# Reading an antibody interface with Microviridae VP5

The target is VP5 from Microviridae: MIMQACAVYDKKVNAYMLPQFFRTRGEAMRAFMDAVNSEQAPWKRHAEDYLFCLLGTYDDSSGVTVNKDVPEILMSAMDCVVLDNNNLSSSAALGSA

The starting antibody Fv, with each chain numbered sequentially: VH: EVQLVQSGAEVKKPGSSVKVSCKASGYTSNYYIFSWVRQAPGQGLEWMGEIISYSGRTYYAQKFQGRVTITADESTSTAYMELSSLRSEDTAVYYCAREEIDGEDDTIYWGQGTLVTVSS VL: NFMLTQPHSVSESPGKTVTISCTRSSGSIGRNAVQWYQQRPGSAPTTVIYRNDERPSGVPDRFSGSIDSSSNSASLTISGLKTEDEADYYCQSYDIDTRQIVFGGGTKLTVL

Backbone model:
């Protein structure tokens, strides 16, 4: 299986955090969105500082890793921050009674 | 497939506003980006702005900042674009486009377009 | 802000291969992903390439996308040209820091 190697880039440090491996890009994106909204991580408070990037692939059948020439930005943490969970999670807040 | 169906063509006078709707169906995720793109007659594609469902954030092209408002109604799966202070240069076909952020196929789907004609 | 520059038009014979270029004026090509759209006259655009080189389901494998870091450009390559490929083609990318999305000026492909 070709796995996706992804890492968070910290703009303040100019460095990538430890990579994680996902079966699909969609799985990685959902994991990052959930992680940004965790109160236990700094990413929600400082969302402007973090980018989620695709670094390359890992083939679990061969053990071979292949890096991209330049990491691809998948999304900013700013795109993931839920500004108010109660407001965003309630369809009644959109004017429906 | 995802399908995007836009509201019908409109004829507007200068100085008025227009609000175009875009209803999505056939999607499998509530994590999406809705974008609005216009095309004047004989011209290229021009990005106007977007709304990101997960965060609720909107971003607008500098050219349209202050005149465009993009909103979404999650209960009806409908995005809206309102353009105010219309002028003849705003005559164009207005397209919505939708991308699923966490989908298996991350392609961008396009609506059929809405012709807005601004004339006196 | 940055610009994406495309040739105004290209032409080629059926069965041949054409390449449409898309040059980014500032910032690295490919880091902010490049999309390619096909638009036939009177129709809405459709996506033929996303994320630099990925092909949506239903798009023929004769369409391919690539990135050249040395020239800071993206390319759409269409092999085995068919008359149905005659259309306008737009590249698109973005700047993650300013959140601005930019389209290229478009390329008219004629199949002679």

All structures and effects on binding described here are computed by a model, not measured.

## The H2 and L1 loops

What happens if we change H:serine 55 to lysine and L:arginine 31 to tryptophan? (H: and L: mark the heavy and light chains; unprefixed residues belong to VP5.) The design is predicted to bind more weakly, so the start remains our working design. H:Ser55 hydrogen-bonds to the Asp79 backbone, whereas lysine rests against Val82. L:Trp31 reaches Leu51 but gives up arginine's backbone hydrogen bond with Ile73. Either lost bond could matter.

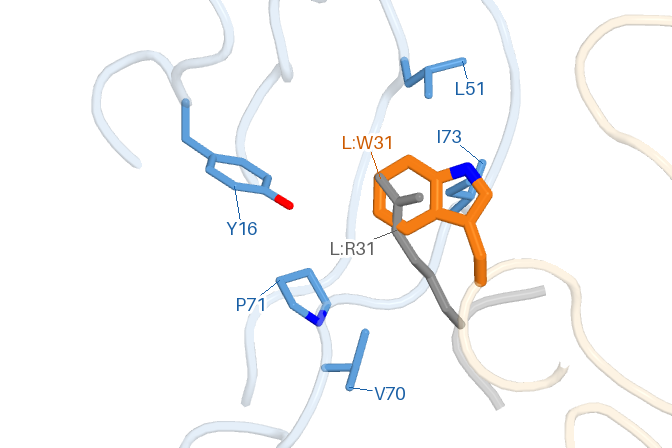
L:arginine 31 to tryptophan near Leu51, Val70 and Ile73, with the old side chain gray, the new one orange and target residues blue. These views use one predicted model apiece and draw its polar contacts as dashes; only those that persist from model to model count as bonds in the text.

How about H:isoleucine 52 to phenylalanine with H:serine 55 to glycine? This pair is expected to enhance affinity and becomes the working design. H:Phe52 lies against Asp79 as isoleucine does, while glycine loses serine's hydrogen bond. The antibody shifts, moving H:Ile101 from Met33 to Met75. The larger ring may fill the space better, though neither change is tested alone.

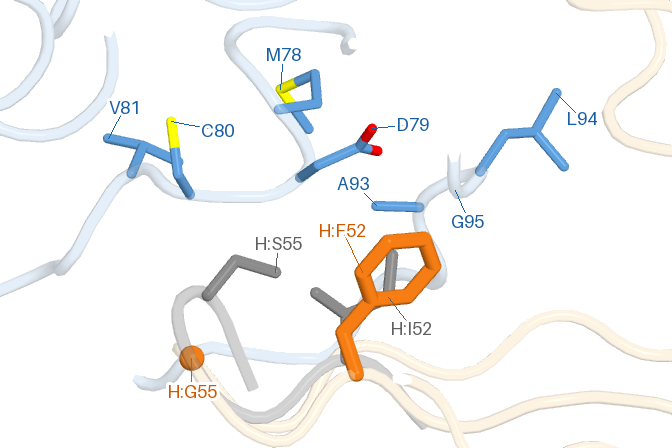
H:isoleucine 52 to phenylalanine and H:serine 55 to glycine, beside Met78, Asp79, Cys80 and Val81.

## Around the L3 and H2 edges

Suppose we change L:glutamine 35 to arginine and L:tyrosine 94 to phenylalanine? Predicted binding is about the same, and neither is kept. Without its hydroxyl, L:Phe94 cannot hydrogen-bond to the Ile73 backbone, which suggests that bond is dispensable. Neither L:Gln35 nor L:Arg35 makes lasting contact with VP5.

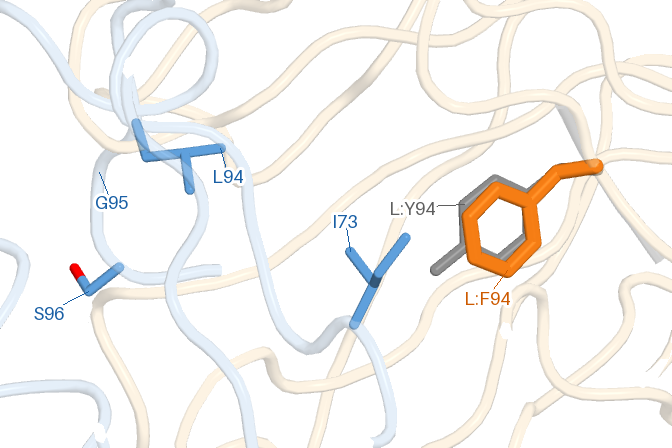
L:tyrosine 94 to phenylalanine, with Ile73 and Leu94.

What follows from H:tyrosine 59 to serine and L:glutamine 35 to alanine? The model sees little difference, so the working design stays. Shortening H:Tyr59 removes an apparently minor contact with Ala92, and L:Ala35, like glutamine, does not engage the target.

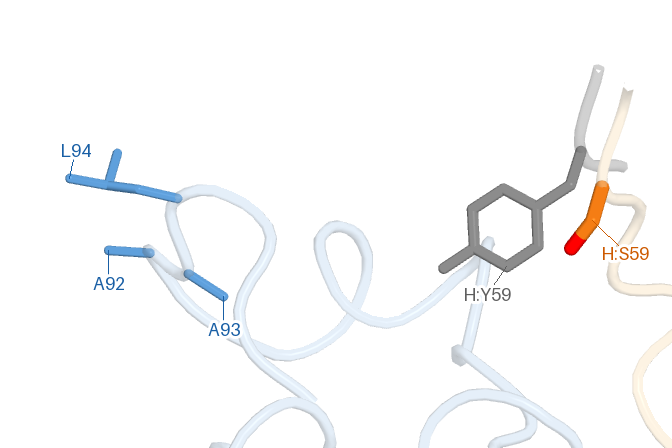
H:tyrosine 59 to serine, near Ala92, Ala93 and Leu94.

## The strand at Glu72 and the helix at Asp79

Where do L:arginine 31 to valine and L:arginine 51 to isoleucine take us? This design is far less likely to bind, by the model, and is dropped. L:Val31 keeps the Val70 and Ile73 contacts but loses a hydrogen bond to Tyr16. L:Ile51 still meets Arg25 but cannot form arginine's salt bridge with Glu72. That bridge plausibly outweighs the repulsion between L:Arg51 and Arg25, although both changes may contribute.

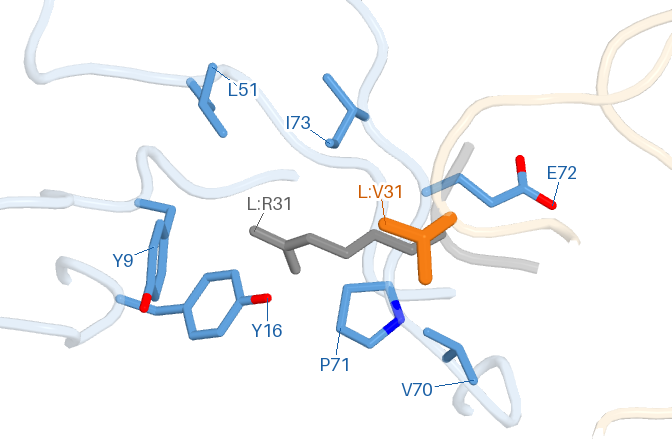
L:arginine 31 to valine, among Tyr16, Val70, Glu72 and Ile73.

What of H:tyrosine 54 to tryptophan with L:tyrosine 94 to serine? Expected affinity hardly moves, and we keep both tyrosines. H:Trp54 trades Cys80 and Val82 for Met33, Met75 and a hydrogen bond to the Asp79 backbone, perhaps an even exchange. L:Ser94 loses the bond to Ile73, again without evident cost.

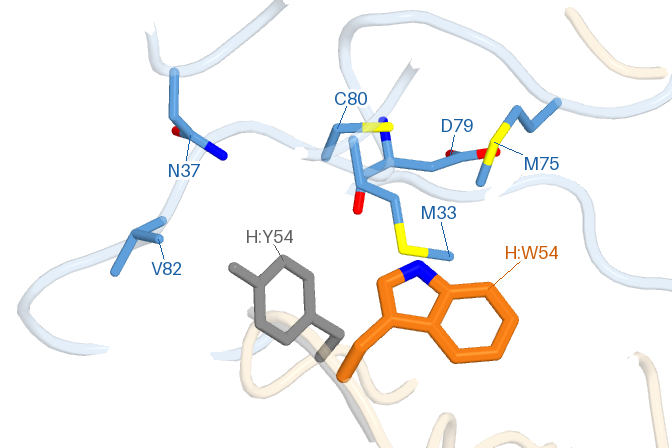
H:tyrosine 54 to tryptophan, with Met33, Met75, Asp79, Cys80 and Val82.

How does the antibody respond to H:arginine 57 to tryptophan and L:arginine 99 to leucine? It is predicted to bind far more weakly, so both arginines stay. H:Arg57 lies along Met78 and hydrogen-bonds to its backbone, while L:Arg99 only grazes that region. The model cannot place the variant reliably, so we can only suspect the loss of the Met78 bond.

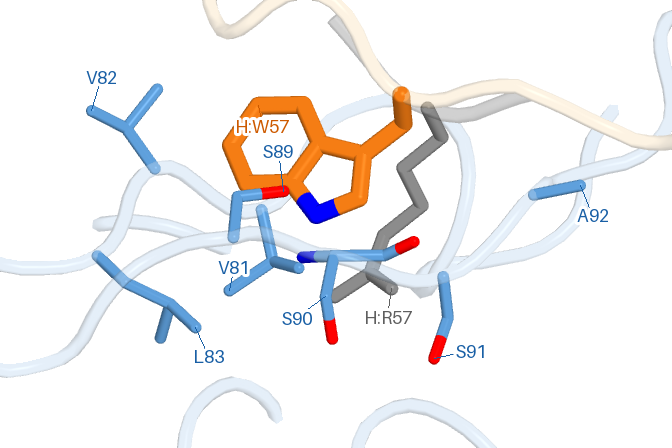
H:arginine 57 to tryptophan, overlaid on the working design's pose near Val81, Val82 and Leu83.

And if we change L:arginine 31 to asparagine and L:asparagine 32 to methionine? Tighter binding is predicted, and this becomes the working design. L:Asn31 sheds arginine's side-chain contacts but preserves the backbone bond with Ile73. L:Met32 settles against Ile73, which L:Asn32 only brushes. A flexible, nonpolar side chain suits isoleucine and may explain the gain.

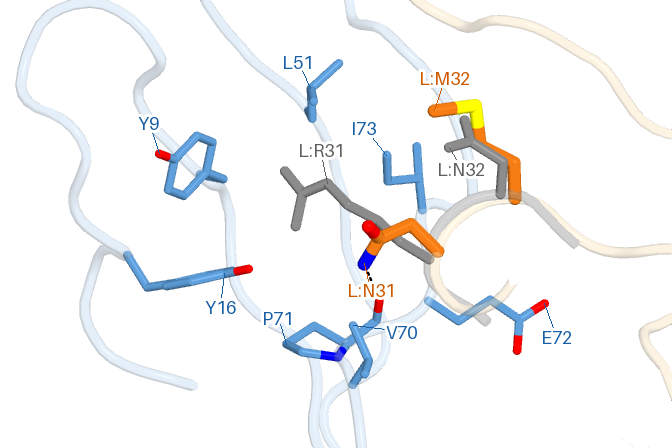
L:arginine 31 to asparagine and L:asparagine 32 to methionine, near Tyr16, Val70 and Ile73.

## The H2, H3 and L3 loops

What would you expect from H:arginine 57 to tyrosine and H:aspartate 102 to serine? They are expected to reduce affinity sharply and are set aside. No dependable pose emerges. The changes put at risk both the H:Arg57 bond to Met78 and the H:Asp102 salt bridge with Arg30, which neutral serine cannot make. Replacing H:Arg57 with an aromatic residue has now accompanied a large predicted loss twice.

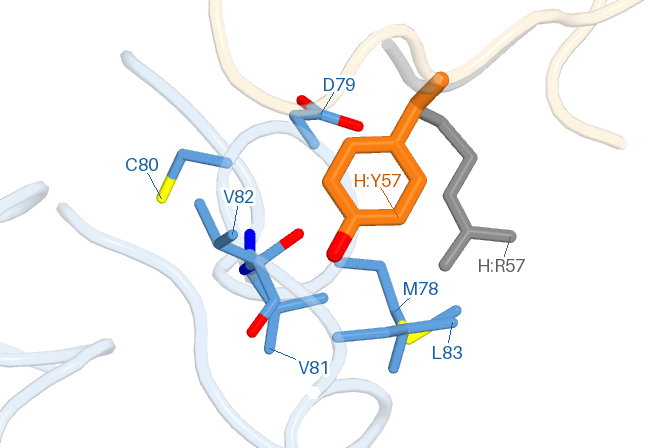
H:arginine 57 to tyrosine, overlaid on the working design's pose beside Met78, Asp79 and Cys80.

How do H:glutamate 104 to aspartate and L:isoleucine 96 to histidine fare? By the model, binding is about as likely as before, and the working design stands. Either acid merely skims Thr24, and L:His96 takes over isoleucine's contact with Ile73, so little changes at the interface.

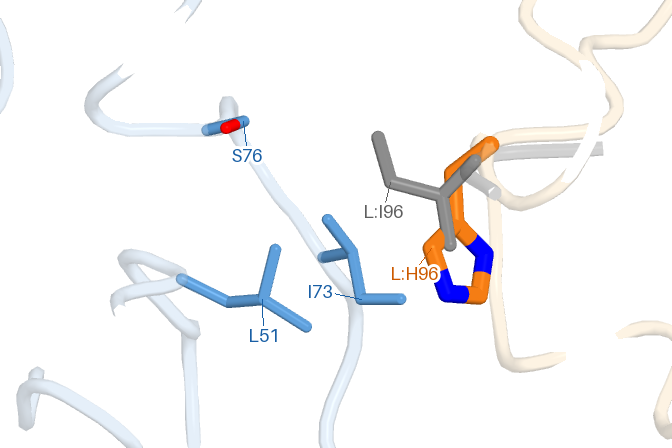
L:isoleucine 96 to histidine, with Leu51, Ile73 and Ser76.

What comes of H:glycine 55 to lysine and L:arginine 99 to lysine? Predicted binding is much weaker, and neither is retained. H:Gly55 sits close to Val81 and Val82, where a long, charged side chain may fit poorly. L:Lys99 keeps its charge but might not reproduce arginine's salt bridge with Asp79. Without a trustworthy pose, both ideas remain conjecture.

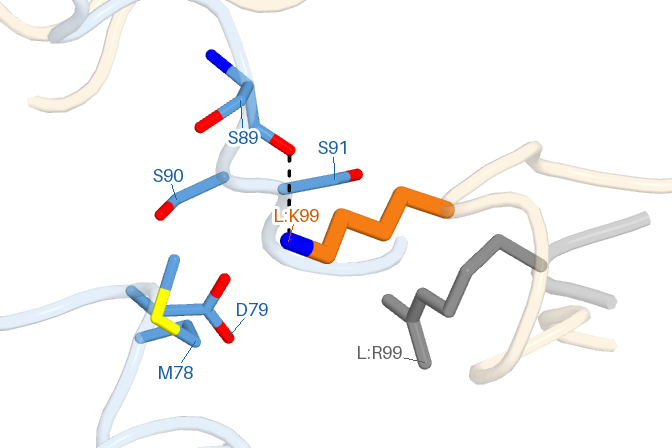
L:arginine 99 to lysine, near Met78 and Asp79.

Now, what about H:isoleucine 101 to tyrosine and L:arginine 99 to tyrosine? Expected affinity stays roughly level, so we carry neither forward. H:Tyr101 presses against Met29, Met33 and Met75, which isoleucine scarcely reaches, and H:Glu104 gains hydrogen bonds to Arg25 and Gly26. L:Tyr99 exchanges the Asp79 salt bridge for contact with Met78 and Ala97. Gains and losses may cancel.

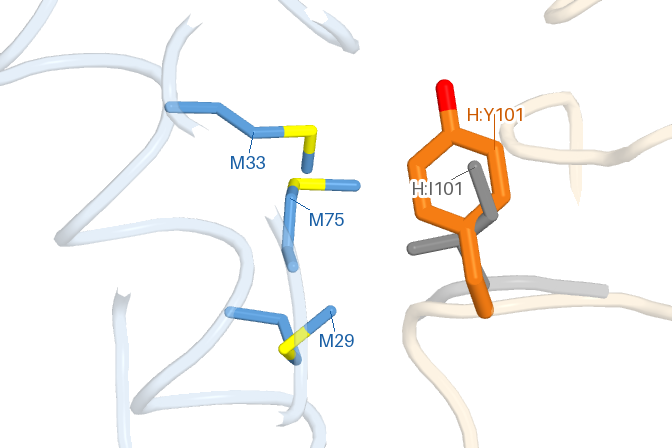
H:isoleucine 101 to tyrosine, among Met29, Met33 and Met75.

## The surfaces around Cys80 and Ile73

What do H:phenylalanine 52 to valine and H:tyrosine 54 to phenylalanine do? They make the antibody less likely to bind, by the model, and are discarded. H:Phe52 covers Met75 and Asp79, whereas valine keeps only a faint touch on Asp79. H:Phe54 holds Met33 and Cys80 but loses Val82. Thinner packing is a reasonable explanation.

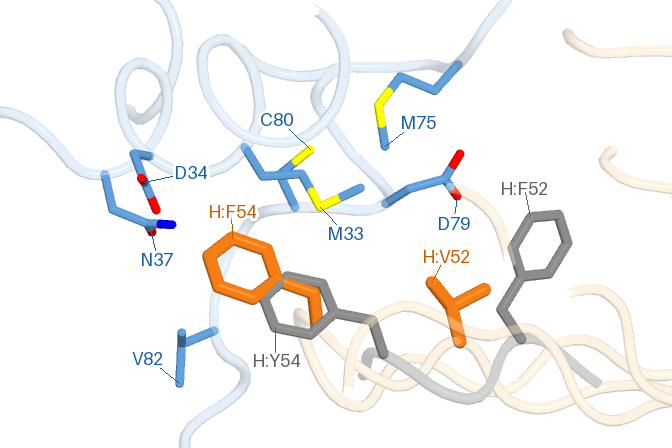
H:phenylalanine 52 to valine and H:tyrosine 54 to phenylalanine, with Met33, Met75, Asp79, Cys80 and Val82.

Which way do L:asparagine 31 to arginine and L:methionine 32 to lysine move the prediction? They are expected to reduce affinity, and the working design is unchanged. Yet L:Arg31 adds packing against Val70 and Ile73, and L:Lys32 hydrogen-bonds to the backbones of Ile73 and Leu74. These local contacts do not explain the result. Partly burying lysine's charge may be costly, and H:Tyr54 loses Val82 as the antibody shifts.

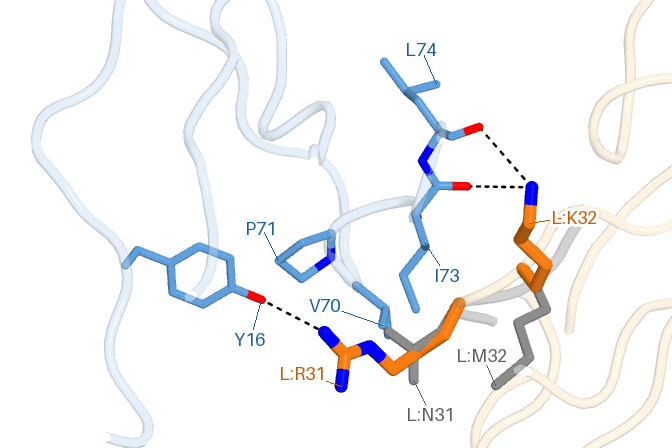
L:asparagine 31 to arginine and L:methionine 32 to lysine, beside Val70, Ile73 and Leu74.

What if we combine H:glycine 55 to serine with L:asparagine 31 to arginine? The design is predicted to bind more tightly, and both are kept. H:Ser55 hydrogen-bonds to the Asp79 backbone and touches Cys80. L:Arg31 adds packing to its backbone bond with Ile73, this time with L:Met32 alongside. H:Arg57 also nestles against Met78. Together these gains appear to outweigh the loss of the salt bridge between H:Asp102 and Arg30.

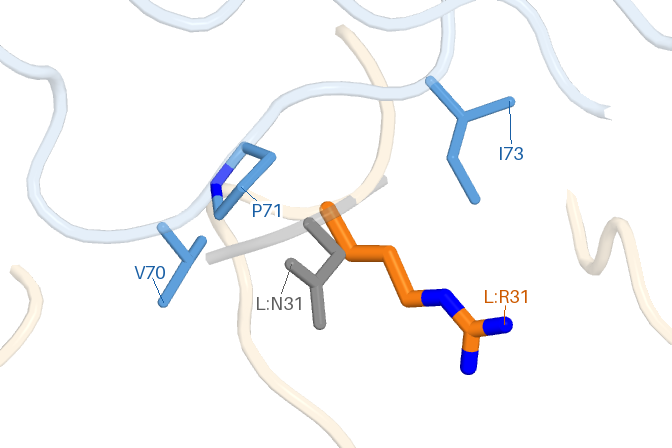
L:asparagine 31 to arginine, with Val70, Pro71 and Ile73.

## The whole interface

That working design ranks highest in the series: VH: EVQLVQSGAEVKKPGSSVKVSCKASGYTSNYYIFSWVRQAPGQGLEWMGEIFSYSGRTYYAQKFQGRVTITADESTSTAYMELSSLRSEDTAVYYCAREEIDGEDDTIYWGQGTLVTVSS VL: NFMLTQPHSVSESPGKTVTISCTRSSGSIGRMAVQWYQQRPGSAPTTVIYRNDERPSGVPDRFSGSIDSSSNSASLTISGLKTEDEADYYCQSYDIDTRQIVFGGGTKLTVL

It is predicted to bind far more tightly than the start, with a confidently modelled interface. It differs only by H:isoleucine 52 to phenylalanine and L:asparagine 32 to methionine.

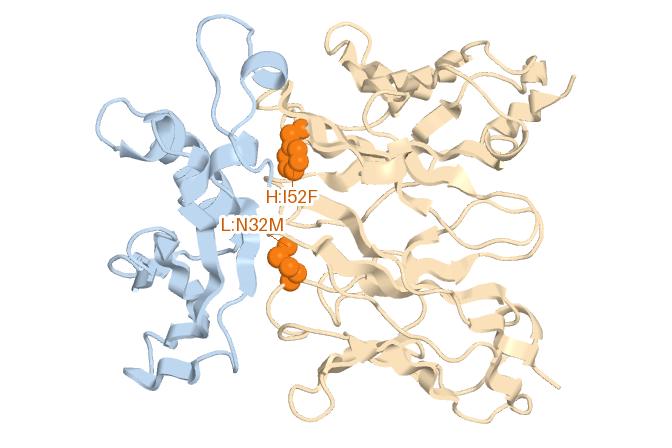
The whole complex, with VP5 pale blue, the antibody pale orange and the side chains that differ from the start as orange spheres.

So what does VP5 want from a binder? Around Met78 to Val82, the predictions favor aromatic bulk at H:Phe52 and H:Tyr54, with small, polar H:Ser55 and long H:Arg57 donating hydrogen bonds to the target backbone. At Ile73, they favor nonpolar L:Met32 beside the backbone bond from L:Arg31. H:Ile101 covers Met33 and Met75. Complementary charges complete the interface: L:Arg51 with Glu72, L:Arg99 with Asp79, and the acidic H3 loop with Arg25 and Arg30.

The predictions disfavor an aromatic in place of H:Arg57, lysine in place of H:Ser55 or L:Met32, tryptophan in place of L:Arg31, shrinking H:Phe52 and removing the charge of L:Arg51. Because the changes come in pairs, each of these cautions is an inference.